Reading a Protein Interface One Substitution at a Time

The surface that the binder covers is a broad face of the target, built mostly from strands and edged by loops. The strands offer greasy and aromatic side chains, among them valine, leucine, phenylalanine and tyrosine. The loops carry many acidic residues, so the same face presents both an oily patch and negative charge. The target is a VOC domain-containing protein from Rubritalea, and the sequence shown may be one domain of it.

Target sequence: MCFHDVVCQLGQINDYKIMKTMNQDIRKQHGAVCWGELSTTDPKAAAEFYGKVFGWTSKVTTLENGSGDYTCFATRDGAEVAGAMEPQCEEAPNYWGIYMNVDNVDAIVAKTVELGGKVLVEAFDCPEAGRIAYLADPQGAVFAVIQSLD

The binder is a minibinder of 91 residues.

Starting binder sequence: ERIKSKKKRDVFLLLYVKYNGLVIPARMYYKNAIPELYKDEDGNSVLIIRYKDREIRFILEDGIITIEVNGKERTYRATLKKGKIFLEPLN

Folding the sequences together gives this model.
Amino acid sequence: MCFHDVVCQLGQINDYKIMKTMNQDIRKQHGAVCWGELSTTDPKAAAEFYGKVFGWTSKVTTLENGSGDYTCFATRDGAEVAGAMEPQCEEAPNYWGIYMNVDNVDAIVAKTVELGGKVLVEAFDCPEAGRIAYLADPQGAVFAVIQSLD
Amino acid sequence: ERIKSKKKRDVFLLLYVKYNGLVIPARMYYKNAIPELYKDEDGNSVLIIRYKDREIRFILEDGIITIEVNGKERTYRATLKKGKIFLEPLN
């Protein structure tokens, strides 16, 4: 069964539910980019900008642990795809960070080192997000990997 | 001079790793962990977090923080700025 068959056959959605249809969110596949996180000096202005550029909607949540506000972005169809918050120091640039979904963060960290990458932050658990590591490829490009925790 | 929690507790650490002009906020959360804080034989401050089947060690030595997990060590130059801990990787 491929994703194309599911999308093109909307009248057969009940059949997939009866057959226990597999989750087809491509962002849950191993190695897929699954989340963007924007560090921005002005999250409110960013929400307005990306709202006009992509039709994104936003929701602001105040983090109770003292980390400030977090803005969550969703596509016009309601898929949550990204978040934003202020940089944590004045020297930080405005930039987009990316997260890749992986089946096993610890295995990916080991493979990254084997292939000449760098570990910036060893794997740790983050509530409601999963197990995360921050890495760099051999050219110094930063990426994050995240594993869902049950 | 050892401080060890008698029961499990949640431990939150917010560390800012600086690399290639970026600042990465690592929001670490160790739910139901057993933290222990002491000074080692050389006078260095050591924080141990026992979490699940893991032990994470943070060793502060003269502005250098070593984070050790399962025998793997990462060392950082640490600075404290406006109550925030910034880490620059050394290895």

In the starting model, the binder's strands 2 and 3 supply most of the greasy contact. Y19 packs on the target's K118, L120, A136, G140 and V142, while L22 and I24 also reach V142. Charged binder residues work alongside them: R74 pairs with the target's E122, and K81 with E91.

Each trial below changes the parent sequence, meaning the best design so far. These effects are computed, not measured: both the structures and the verdicts come from calculation, and no assay has tested them. Whether any of these designs really binds is unknown.

Q: Trial 1 makes L22M, I24V and A26E, all on strand 3 of the starting design. What happens?

A: The predicted effect is strongly negative, and the parent sequence stays. In the parent, L22 packs on the target's P93, Y95 and V142, I24 on Y134 and V142, and A26 on V121 and F124. The model no longer places the variant reliably, so its new contacts can't be read. A likely contributor is A26E, which brings a negative charge to a greasy spot, but the three substitutions are not separated.

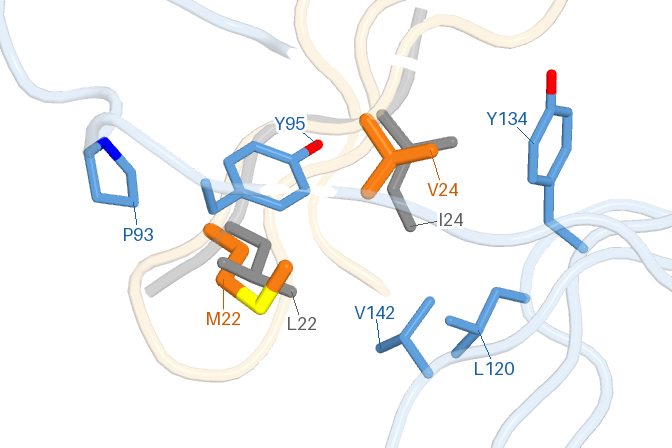
Close-up of L22M and I24V laid onto the earlier design's pose, with old side chains in gray, new ones in orange and the target's P93, Y95, L120, Y134 and V142 in blue. In every panel, a dashed line is a polar contact in that particular model; the text follows the consensus of the predictions, so the two can differ.

Q: Trial 2 makes M28L on strand 3 and Y51K on strand 5. How does the pair fare?

A: It is a far poorer predicted binder, and the parent sequence is kept. Before the change, M28 packs on the target's F124, and Y51 both packs on D125 and hydrogen-bonds to it. The variant has no dependable modelled pose. The contacts don't explain the size of the drop: leucine is still greasy, and a lysine could in principle attract D125.

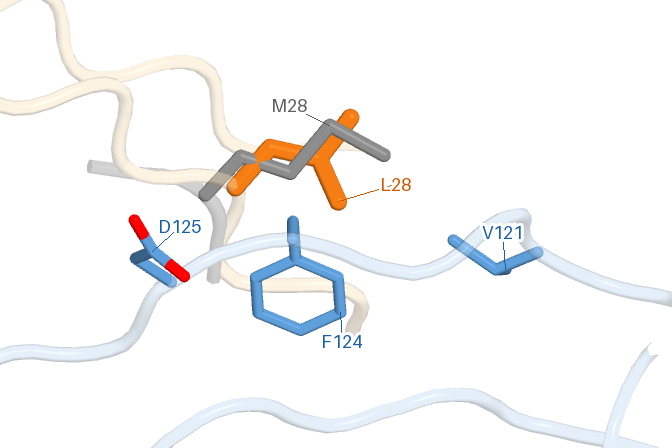
Close-up of M28L beside the target's V121, F124 and D125.

Q: Trial 3 makes A26I on strand 3 and I56M on strand 6. What is the effect?

A: The pair is predicted to be beneficial, and it becomes the new parent sequence. I26 keeps the contacts of A26 with the target's V121 and F124 and adds Y134. M56 grazes F124, where I56 had no steady contact. The pose also shifts: K18 gains a salt bridge with E91, while Y16 loses its hydrogen bond to Q88. The larger greasy side chain at 26 probably fills the patch better, though I56M comes with it.

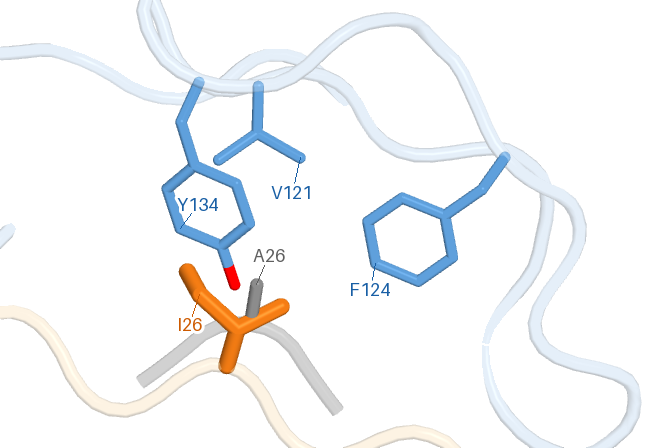
Close-up of A26I with the target's V121, F124 and Y134.

Q: Trial 4 makes K18Q on strand 2 and returns position 56 to isoleucine, M56I. Does the prediction move?

A: Hardly; the effect is predicted to be neutral, and the parent sequence stays. Q18 gives up the salt bridge that K18 makes with the target's E91, and I56 loses the light touch on F124. K81 also loses its pairing with E91, while V69 now packs on F124. That new greasy contact may offset some of the lost charge pairing.

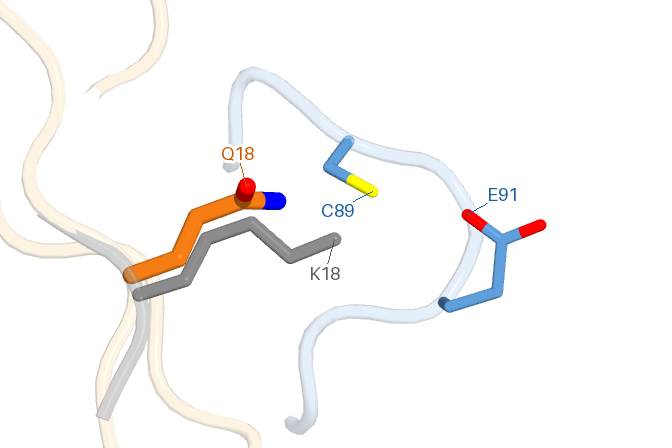
Close-up of K18Q near the target's C89 and E91.

Q: Trial 5 makes R27E on strand 3, M56I on strand 6 and K82Y in a loop. What follows?

A: Affinity is expected to be greatly reduced, so the parent sequence is retained. R27 forms a salt bridge with the target's E37 and packs on M85; E27 instead sets a negative charge near E37. K82 loses its salt bridge with E90 when it becomes tyrosine, and I56 still only brushes F124. Losing positive charge against acidic residues is the probable reason, with R27E and K82Y both implicated.

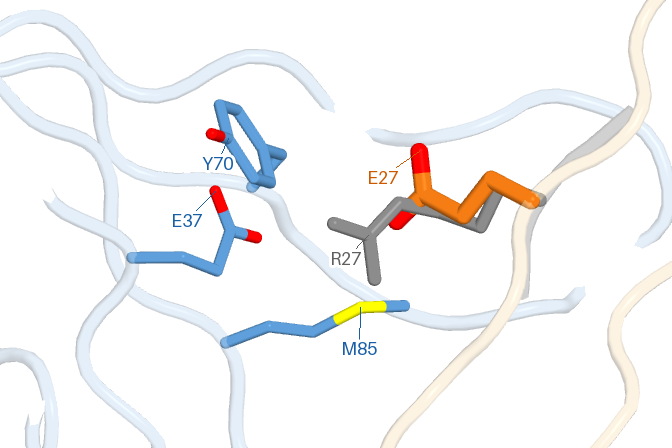
Close-up of R27E with the target's E37, Y70 and M85.

Q: Trial 6 makes Y19F on strand 2 and L22V on strand 3. Do these modest changes matter?

A: The predicted effect is negative, and large; the parent sequence is unchanged. F19 keeps every packing contact of Y19, with the target's K118, L120, A136, G140 and V142. V22 still packs on Y95 but no longer on V142, which L22 covers. The shorter side chain may leave that greasy contact unfilled, although loss of the tyrosine's hydroxyl can't be ruled out.

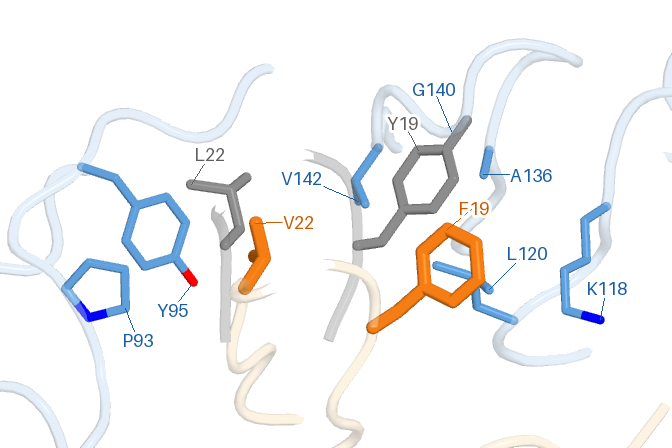
Close-up of Y19F and L22V with the target's P93, Y95, K118, L120, A136, G140 and V142.

Q: Trial 7 makes R74A on strand 8 and N91E in a loop. How is the variant judged?

A: As a poorer predicted binder, so the parent sequence carries on. R74 packs on the target's V119 and E122 and forms a salt bridge with E122; A74 has no steady contact. At position 91, the binder's backbone keeps its hydrogen bond to K118. The pose shifts too, but the missing positive charge opposite E122 is a reasonable suspect.

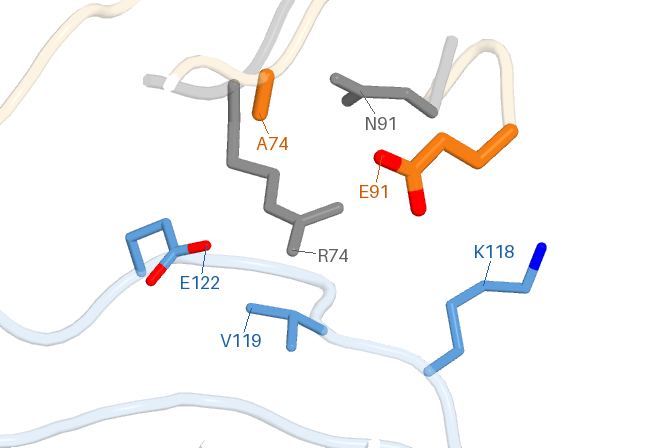
Close-up of R74A and N91E with the target's K118, V119 and E122.

Q: Trial 8 makes Y30W on strand 3 and K72E on strand 8. What does the model say?

A: It calls the pair neutral, and the parent sequence is kept. Y30 hydrogen-bonds to the backbone of the target's D125 and packs on P127, whereas W30 only grazes both. E72 puts a negative charge near E122, on which K72 packs. The pose shifts: Y16 gains a hydrogen bond to the backbone of P87, and R27 loses its salt bridge with E37. Gains and losses may roughly cancel.

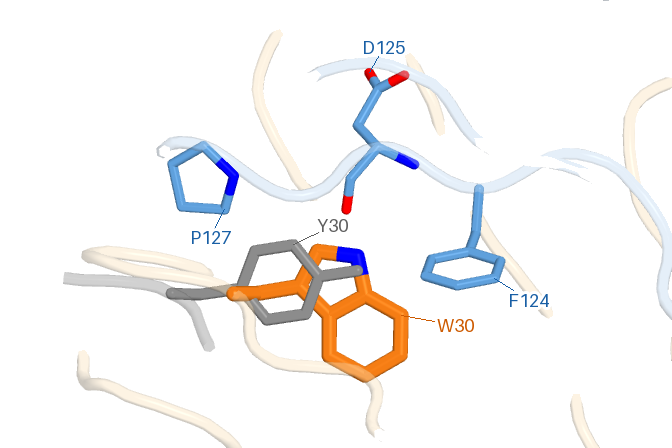
Close-up of Y30W with the target's F124, D125 and P127.

Q: Trial 9 makes K18R on strand 2, K31H in a loop and K72R on strand 8. What is the result?

A: The combination is predicted to be deleterious, and the parent sequence stays. R18 lightly touches the target's C89 instead of pairing with E91, H31 loses a faint contact with E128, and R72 packs on E122 as K72 does. The contacts leave the drop largely unexplained, since K18Q also gives up the E91 pairing in a trial predicted to be neutral.

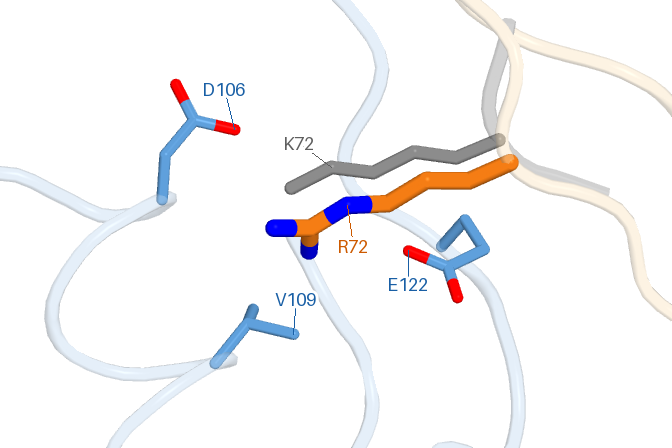
Close-up of K72R with the target's D106, V109 and E122.

Q: Trial 10 makes Y30N on strand 3 and V69A on strand 7. Where does this lead?

A: To a better predicted binder, which becomes the parent sequence. N30 only skims the target's D125 and P127, giving up the hydrogen bond and packing of Y30. A69 lightly touches E122 rather than A123 and F124. Elsewhere, Y51 packs on D125, R54 packs on R131, and N70 hydrogen-bonds to the backbone of A123. The smaller side chains may give these neighbors room, but the two substitutions can't be told apart.

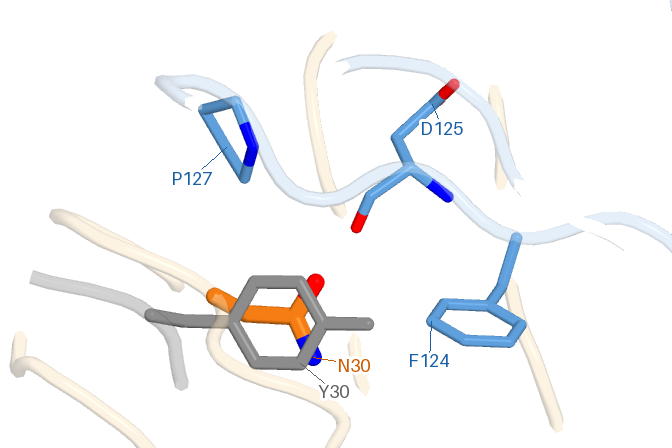
Close-up of Y30N with the target's F124, D125 and P127.

Q: Trial 11 makes N20F in a loop and returns position 69 to valine, A69V. What changes?

A: Predicted binding falls sharply, and the parent sequence holds. N20 hydrogen-bonds to the backbone of the target's G140, an interaction that a phenylalanine side chain cannot make. The model can't settle on a pose for the variant. Since earlier parents carried V69 and were placed well, N20F is the likelier culprit.

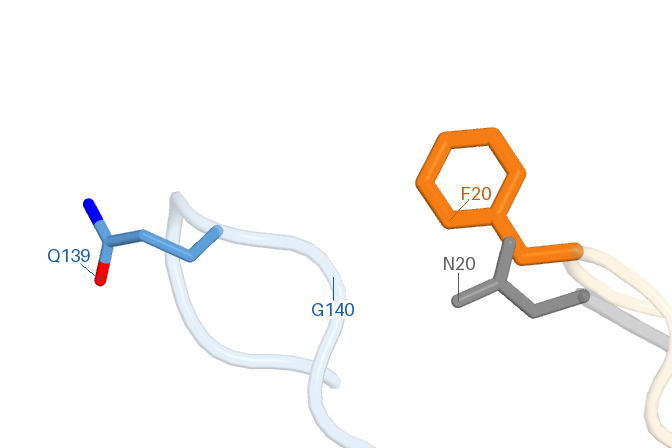
Close-up of N20F with the target's Q139 and G140.

Q: Trial 12 makes K8S on strand 1 and L37T on strand 4. Is there an effect?

A: Yes, the predicted effect is positive, and both substitutions join the parent sequence. Neither position has a steady contact with the target before or after. Elsewhere, N30 now packs on the target's P127, and N70 hydrogen-bonds to E122. Those contacts accompany the improvement, but nothing at the changed positions shows why they appear.

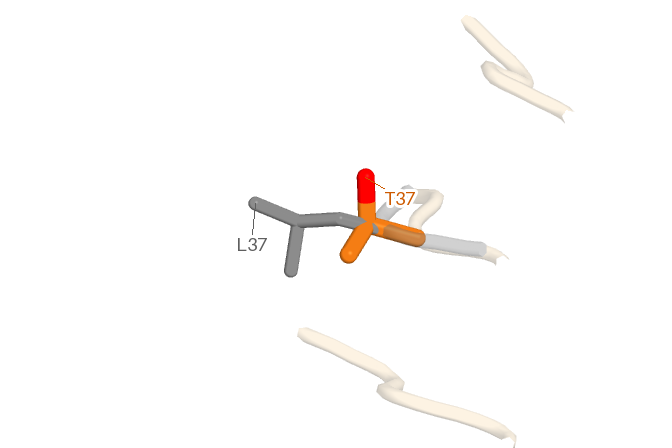
Close-up of L37T, where no target residue is close enough to be drawn.

Q: Trial 13 makes L22A on strand 3 and K72I on strand 8. How does it compare?

A: Far worse: this is a much poorer predicted binder, and the parent sequence remains. L22 packs on the target's Y95 and V142, while A22 touches nothing steadily. I72 still packs on E122. F12 loses its packing on N65, and N70 its hydrogen bond to E122. Alanine is probably too small to fill the greasy space that leucine occupies, though K72I may add to the loss.

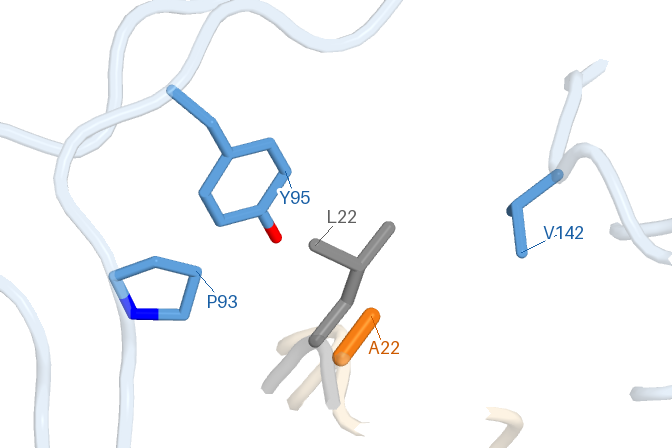
Close-up of L22A with the target's P93, Y95 and V142.

Q: Trial 14 makes D10G in a loop, P35A on strand 4 and I85L on strand 9. What is predicted?

A: An improvement: the three together are expected to enhance affinity, and they enter the parent sequence. None of the positions has a steady contact with the target, before or after. The contacts therefore give no reason for the gain, and none of the three can be singled out.

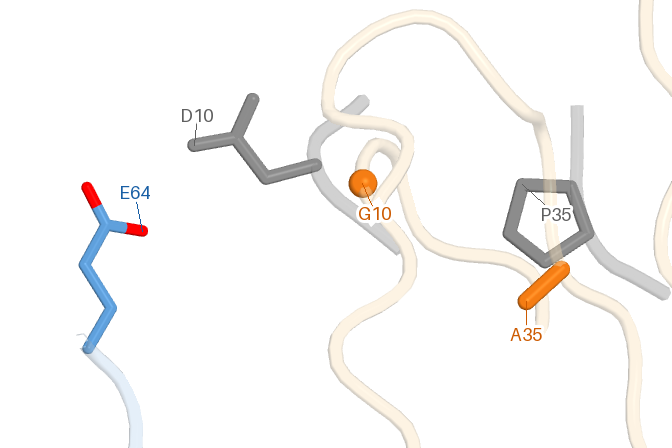
Close-up of D10G and P35A, with the target's E64.

Q: Trial 15 makes F12K and Y19R on strand 2 and R74L on strand 8. What becomes of the interface?

A: The combination is predicted to be strongly deleterious, and the parent sequence is kept. F12 packs on the target's E64, Y19 on K118, L120, A136, G140 and V142, and R74 on V119 and E122, with a salt bridge to E122. No trustworthy pose emerges for the variant. Arginine at 19 would put positive charge near K118, and leucine at 74 cannot pair with E122; either could contribute.

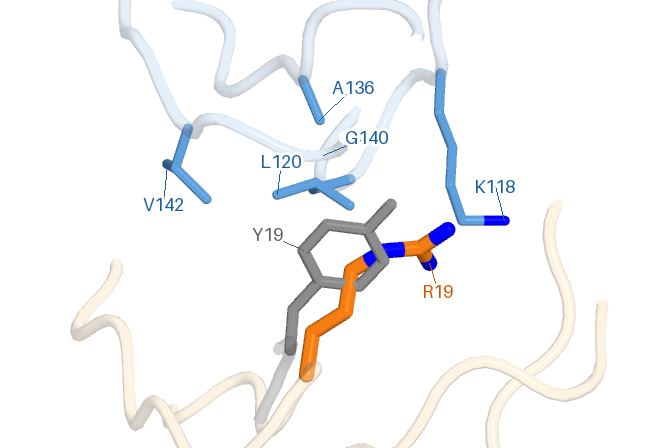
Close-up of Y19R laid onto the earlier design's pose, with the target's K118, L120, A136, G140 and V142.

Q: Trial 16 makes F12Q and L14F on strand 2 and K72R on strand 8. What is the verdict?

A: Neutral: the prediction is about level with the parent sequence, which is not replaced. Q12 swaps packing on the target's E64 for a hydrogen bond to its backbone, F14 packs on L63 and S67, and R72 adds a salt bridge with E122. Against that, R27 no longer packs on M85. The extra contacts bring no clear predicted gain, perhaps because others are lost.

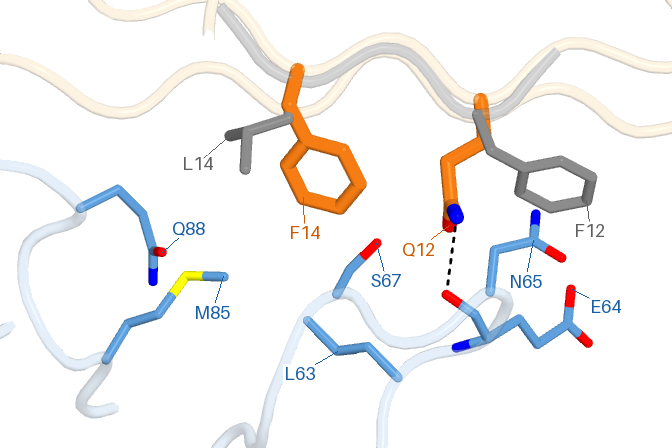
Close-up of F12Q and L14F with the target's L63, E64, N65, S67, M85 and Q88.

The best design overall is the one from trial 14. It carries A26I, I56M, Y30N, V69A, K8S, L37T, D10G, P35A and I85L, and it is predicted to be a far better binder than the start.

Final binder sequence: ERIKSKKSRGVFLLLYVKYNGLVIPIRMYNKNAIAETYKDEDGNSVLIIRYKDREMRFILEDGIITIEANGKERTYRATLKKGKLFLEPLN

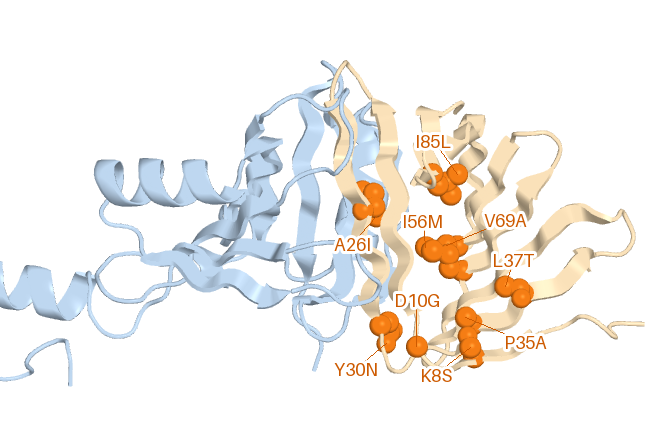
The whole final complex, with the target in pale blue, the binder in pale orange and the side chains that differ from the start as orange spheres.

What does this target want from a binder? The predictions favor a greasy center on strands 2 and 3. Y19 should stay a large aromatic with its hydroxyl, and L22 should stay leucine: every trial that changes either is far worse, though always alongside other substitutions. Position 26 suits a medium-sized greasy side chain such as isoleucine, which meets the target's V121, F124 and Y134; a negative charge there is best avoided.

Around that center, the predictions favor positive charge facing the target's acidic residues. R74 opposite E122 is worth keeping, since both trials that remove it do worse. R27 and K82 lie near E37 and E90, and replacing them together is costly. Positions 18 and 72 are less clear, because their substitutions range from neutral to harmful depending on what accompanies them.

Polar side chains also have a place. N20 is best left as asparagine for its hydrogen bond to the backbone of G140, and N70 contacts E122, R131 and the backbone of A123 in the final model. Position 30 does not need a large aromatic: asparagine there belongs to a favorable pair. Finally, positions away from the target deserve attention, as two of the favorable combinations lie entirely outside the direct contacts, for reasons the models don't reveal.